Side-chain swaps in a nanobody designed against the Doc toxin

The target was the bacterial death on curing protein, Doc, the toxin of a toxin–antitoxin pair.

Target sequence: MIVRIAAKAERDLEAIGDRIAVDNPARALGFVSELRDKCFGLADFPERFPLVPRYEAHGVRHRVHGSYLIFYRVQPEIVFHVLHGATDYADVRFAS

Starting nanobody sequence: QVQLQESGGGLVQPGGSLRLSCAASGFTVKAYEMSWVRQAPGEGREWVSSILEDDGATYYADSVKGRFTIARDNVKNTLYLLMDSLKSDDTAVYYCARTHQEDGKSHLSWGQGTQVTVSS

Folding the sequences together gives this model.
Amino acid sequence: MIVRIAAKAERDLEAIGDRIAVDNPARALGFVSELRDKCFGLADFPERFPLVPRYEAHGVRHRVHGSYLIFYRVQPEIVFHVLHGATDYADVRFAS
Amino acid sequence: QVQLQESGGGLVQPGGSLRLSCAASGFTVKAYEMSWVRQAPGEGREWVSSILEDDGATYYADSVKGRFTIARDNVKNTLYLLMDSLKSDDTAVYYCARTHQEDGKSHLSWGQGTQVTVSS
Repeated sequence: MIVRIAAKAERDLEAIGDRIAVDNPARALGFVSELRDKCFGLADFPERFPLVPRYEAHGVRHRVHGSYLIFYRVQPEIVFHVLHGATDYADVRFAS
Repeated sequence: QVQLQESGGGLVQPGGSLRLSCAASGFTVKAYEMSWVRQAPGEGREWVSSILEDDGATYYADSVKGRFTIARDNVKNTLYLLMDSLKSDDTAVYYCARTHQEDGKSHLSWGQGTQVTVSS
């Protein structure tokens, strides 16, 4: 199974790396690499992580890594966003 | 050399309990995401439960939530599946699996499986 990272999620990853690099440049690269590994690991048993409340009908799931949430769907398998867990994602457009 | 060996299966009555074990060698169980997967006769493999390498977070298929518990023993390097309130639908061969990512590619290692039969 192949996991695709959407352009929005690639921009999220870049922004996360840039934000961390302000305070800790050495950590920024490592953490983004960890997030990318967790994205590609969604190829294995992709339904193991829970559906996002209020977005169940859209098939949106999330995986936690550190303080961040990786938002994805299974069919087709695509990562939409990677957001800080404190983000109010009610305004985020999934699926577009 | 990575090896996984399941044990603890058997015949049990509905409502009964079993504990499955997966003895691991060639790697440290705590360092990898570990999973239980089952295959009923004539069906594909169905994911049952996982325990993550990072924080040890556990996840369960809806069909087993509240009845099954995944655990690991880092001293014995062994993965467990504690199964309670067993139903006939739980009859399957149970496999333990190790997963990891390397260079963007997923790698799976499987054990040989242990038979669980739930019948009156």

The site on the target spanned a helix (D37, K38, F40, G41, A43), a loop (D44, F45, R48, F49, P50) and a strand (R63, V64). All structures and binding outcomes here were predicted by computation, with no experimental measurements behind them. Numbering is sequential along each chain and follows no antibody scheme.

In the starting binder, S35, V37, W47, L108 and W110 gathered around target F45, while L52 and Y59 lay against target F49. Binder E33 formed salt bridges with target R48 and R63, as did binder E53 and D54 with target K38. In CDR3, T99 and S106 met target D44, and Q101 rested on the target helix. Each round changed the best binder so far, called the parent, and was judged against it.

In round 1, the predicted binding call for Q101D was a loss. The glutamine had lain against target F40 and G41; the aspartate left F40, bridged to target R63 and sat against target D37. Although CDR3 gained backbone hydrogen bonds, binder D54 lost its salt bridge. Placing an acid beside D37 may have cost more than the new bonds returned.

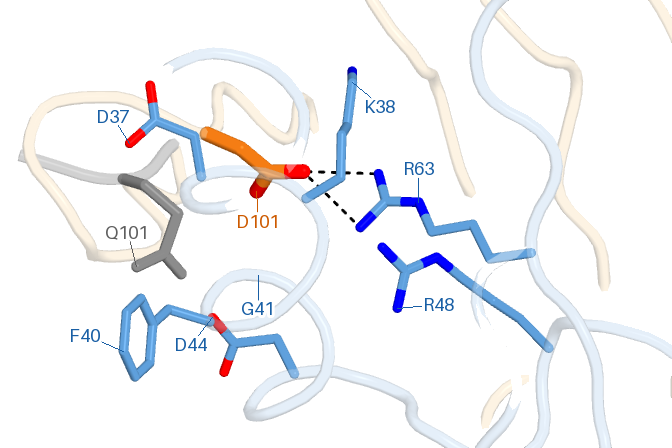
Q101D near target D37, F40, G41 and R63, with the old side chain gray, the new one orange and target residues blue. Only one of the repeated predictions is pictured each time, with dashes for its possible hydrogen bonds; only those that persist from model to model count as bonds in the text.

Introducing E53D+L108H in round 2 sharply lowered predicted affinity. Binder position 53 kept its salt bridge to target K38, and the histidine stayed on target F45 while adding a hydrogen bond to target D44. These contacts did not explain the drop.

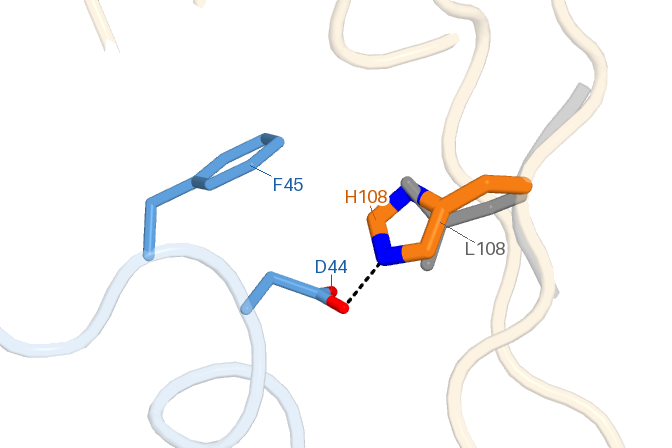
L108H beside target D44 and F45.

Modelled affinity following E53D alone, in round 3, turned out about unchanged, and the parent was retained. Either acid reached target K38. This pointed to L108H as the liability in round 2, perhaps because its polar ring fitted poorly beside target F45.

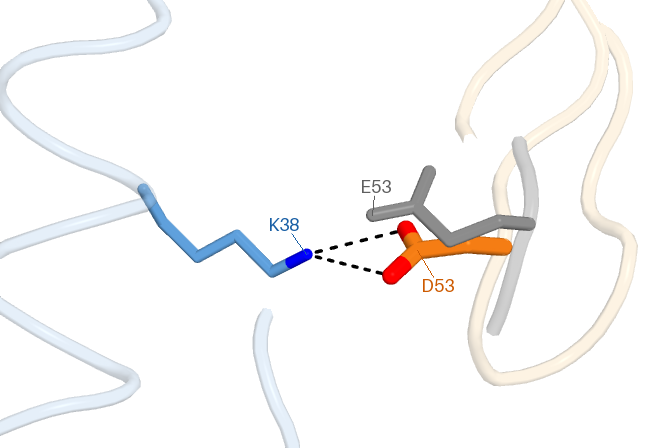
E53D beside target K38.

In round 4, the computed outcome for L52W+Q101V+S106Y was a large loss relative to the parent. The original residues had touched target F49, F40, G41 and D44, but the variant could not be placed reliably on the target, and no single swap could be blamed.

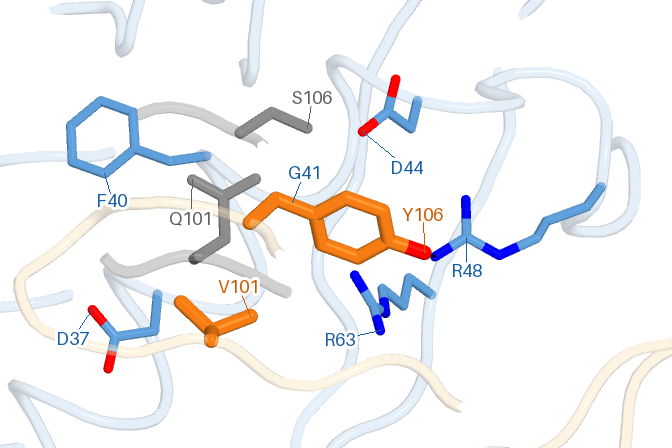
Q101V and S106Y near target D37, F40, G41 and D44.

L52F, in round 5, read as a loss for predicted binding. The phenylalanine kept the leucine's contact with target F49 and also reached target R48, but binder E33 lost its salt bridge to target R63. A larger ring at this CDR2 position may have disturbed the neighboring charge pairs.

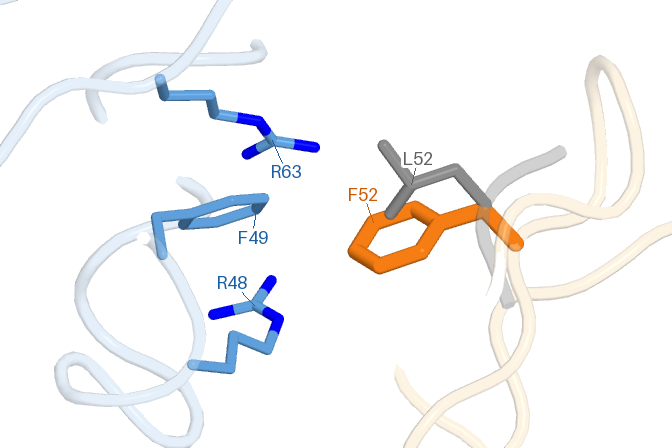
L52F among target R48, F49 and R63.

The verdict on E33R in round 6 was greatly reduced binding in the prediction. The CDR1 glutamate had paired with target R48 and R63, and with arginine there no dependable binding arrangement emerged. Repulsion from the two target arginines was the likely cause.

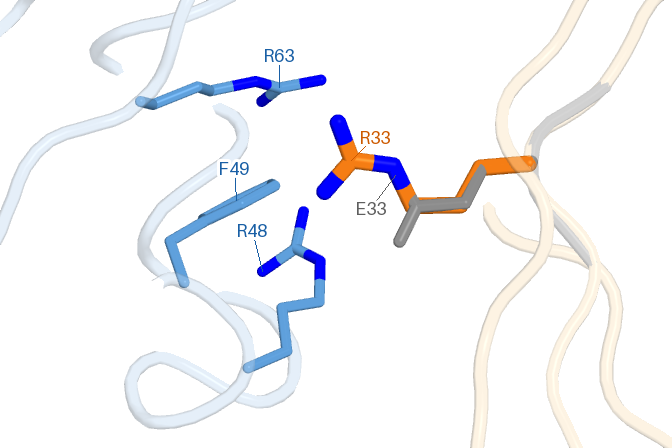
E33R, laid onto the parent's pose, near target R48, F49 and R63.

In round 7, the computed call for T99S+G104Y+S106G was a loss. The tyrosine settled against target F40, but the smaller residues at binder positions 99 and 106 only grazed target D44, giving up packing and a hydrogen bond. That thinner coverage may have outweighed the new contact, though the swaps were not separated.

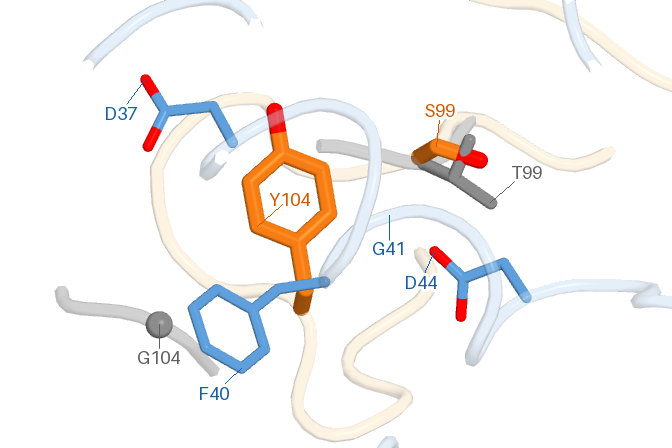
G104Y and T99S near target F40 and D44, with the parent laid onto the new pose.

Introducing L52W+S106K in round 8 lowered expected affinity steeply. The parent's residues had met target F49 and D44, whereas the variant's placement was too uncertain to interpret. Both designs containing L52W had fared badly, which, together with L52F, suggested little room for aromatic bulk there.

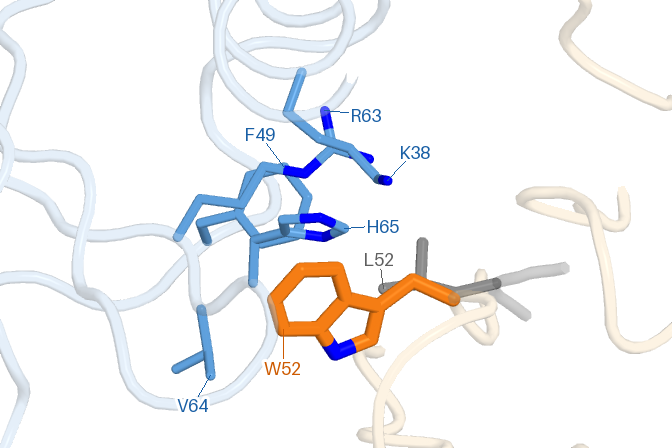
L52W near target K38, F49, R63 and V64.

Predicted affinity following D54N+T99F, in round 9, turned out higher. Binder position 54 gave up its salt bridge to target K38, which binder E53 still engaged. At position 99, a threonine against target D44 became a phenylalanine against target R48. Aromatic rings pack well along arginine, a plausible source of the gain, although neither swap was tested alone. Both were carried forward.

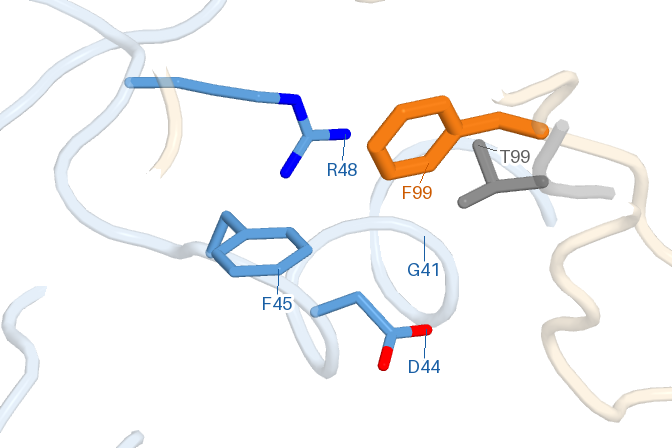
T99F near target D44, F45 and R48.

In round 10, the modelled outcome for Q101V was a gain over the new parent. The glutamine by then lay only against target D37; valine kept that contact and added target F40. A compact nonpolar group appeared to suit this helix face better than an amide or an acid. The swap was kept, despite having belonged to the losing combination in round 4.

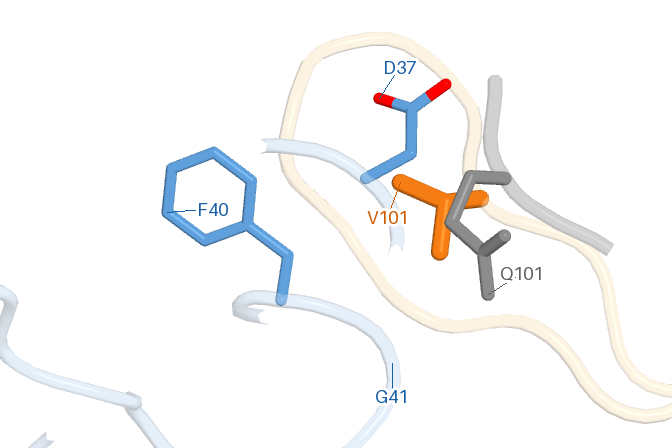
Q101V beside target D37, F40 and G41.

Y59E+L108D, in round 11, made little difference to predicted binding and was not adopted. Binder position 59 retained target P50 but left F49. Binder D108 brought a like charge close to target D44, and binder S106 lost its hydrogen bond there. New CDR3 backbone hydrogen bonds to target D37 may have compensated.

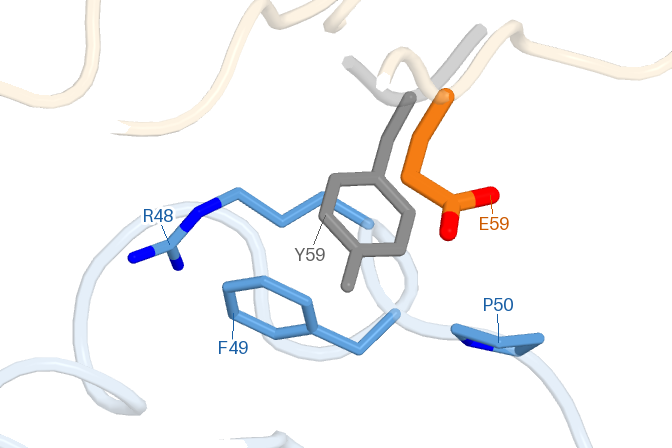
Y59E near target R48, F49 and P50.

The verdict on L52E+E53D+L108I in round 12 was improved predicted binding, and all three swaps entered the parent. Binder E52 preserved the contact with target F49 and added salt bridges to target K38 and R63, while D53 still paired with K38. Binder I108 touched both target D44 and F45, where the parent's leucine had touched only D44. Since E53D had been neutral earlier, the added charge pairs or the extra packing probably accounted for the gain.

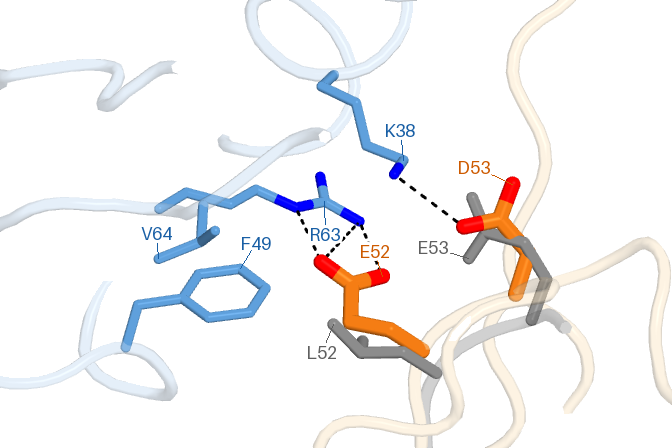
L52E and E53D near target K38, F49 and R63.

In round 13, the predicted call for S50R was a large loss. The serine had scarcely reached target R48. The arginine hydrogen-bonded to that residue's backbone and pressed against target F49, but brought two positive charges together. Binder E52 and Y59 also lost their packing on the target loop, suggesting crowding as well as repulsion.

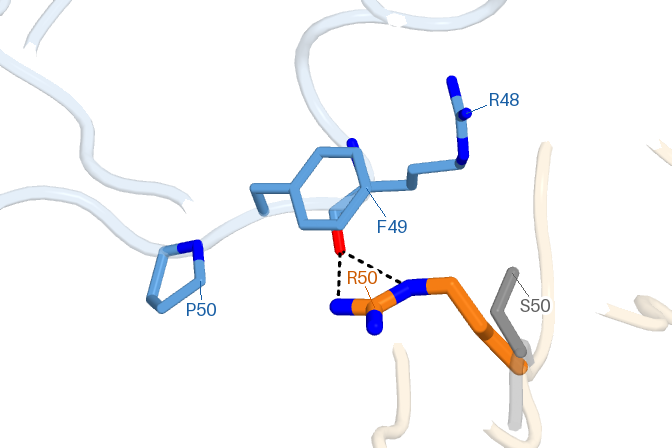
S50R beside target R48, F49 and P50.

Introducing E52F+V101D in round 14 greatly lowered computed affinity. Binder F52 kept target F49 but forfeited the salt bridges, and binder D53 lost its own. Binder D101 took over pairing with target K38 and R63 while leaving target F40. Relocating the acid apparently did not make up for these losses, consistent with rounds 1 and 5.

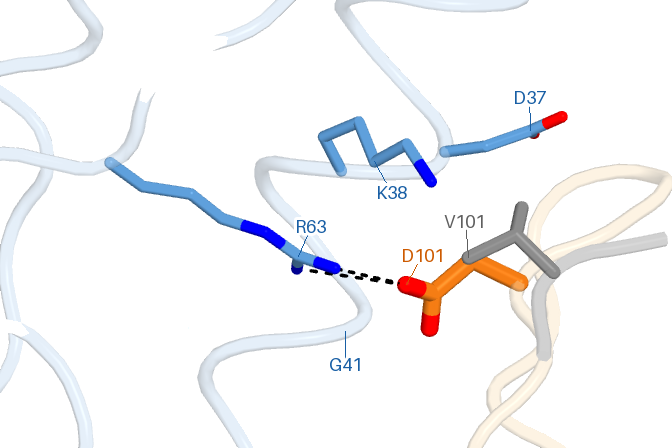
V101D near target D37, K38 and R63, with the parent laid onto the new pose.

Expected affinity following E52L+D53I+Y59F, in round 15, turned out much lower. Packing against target F49 and P50 survived, but binder positions 52 and 53 no longer formed any salt bridges. Removing both acids from beside target K38 and R63 was the most likely explanation.

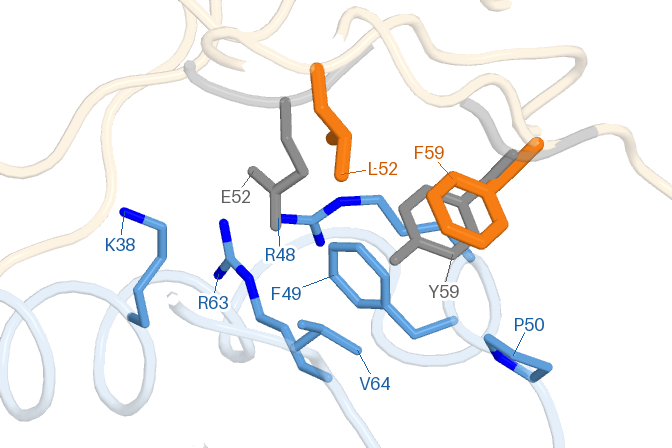
Y59F and E52L near target K38, F49, P50 and R63.

In round 16, the predicted outcome for Y59F+S106H was a wash, and the parent stood. Phenylalanine covered target F49 and P50 as tyrosine had, suggesting that the hydroxyl was dispensable and that Y59F had not driven the previous loss. Histidine maintained the hydrogen bond to target D44 and reached target G41, while binder I108 slipped off target F45.

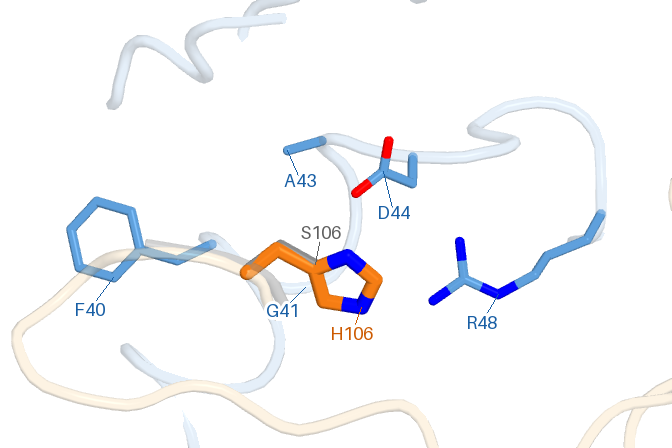
S106H near target G41 and D44.

A31D+D53E, in round 17, read as essentially neutral for modelled binding and was not kept. Binder position 31 made no lasting target contact with either side chain, and position 53 again paired with target K38 at either length.

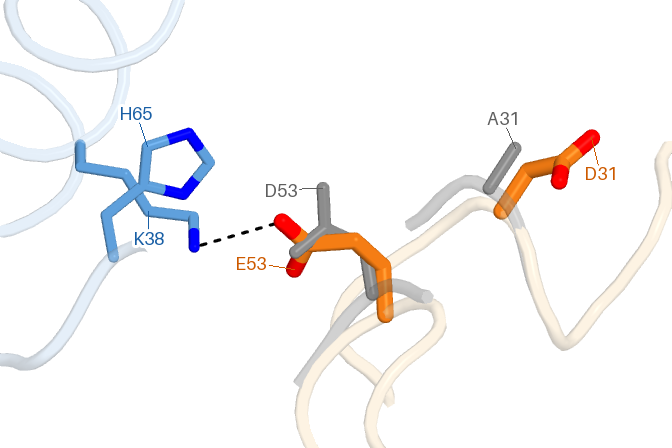
D53E and A31D with target K38 and H65.

The best design was therefore the one from round 12, carrying L52E+E53D+D54N+T99F+Q101V+L108I. It was predicted to bind far better than the starting nanobody, and its interface was modelled with confidence.

Final nanobody sequence: QVQLQESGGGLVQPGGSLRLSCAASGFTVKAYEMSWVRQAPGEGREWVSSIEDNDGATYYADSVKGRFTIARDNVKNTLYLLMDSLKSDDTAVYYCARFHVEDGKSHISWGQGTQVTVSS

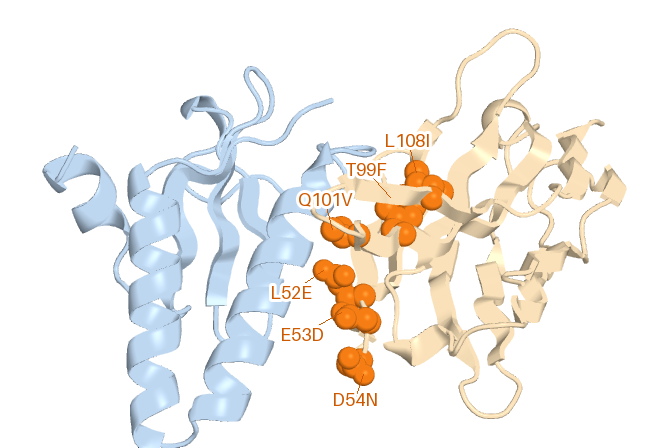
The final complex, with the target pale blue, the binder pale orange and side chains that differ from the start as orange spheres.

Overall, the predictions favored a binder that met target K38, R48 and R63 with acids: glutamate at positions 33 and 52, and either acid at 53. They favored nonpolar cover for target F45 from binder V37, W47, F99, I108 and W110, although the framework members of that group were never varied. A small hydrophobic residue at binder position 101 suited target F40. An aromatic at 59 covered target F49 and P50, and a hydrogen-bonding residue at 106 met target D44, though both contacts could be lost in a variant that held level. The binder changes to avoid were arginine at 33 or 50, aromatic bulk at 52, aspartate at 101, removal of both acids at 52 and 53, and probably histidine at 108.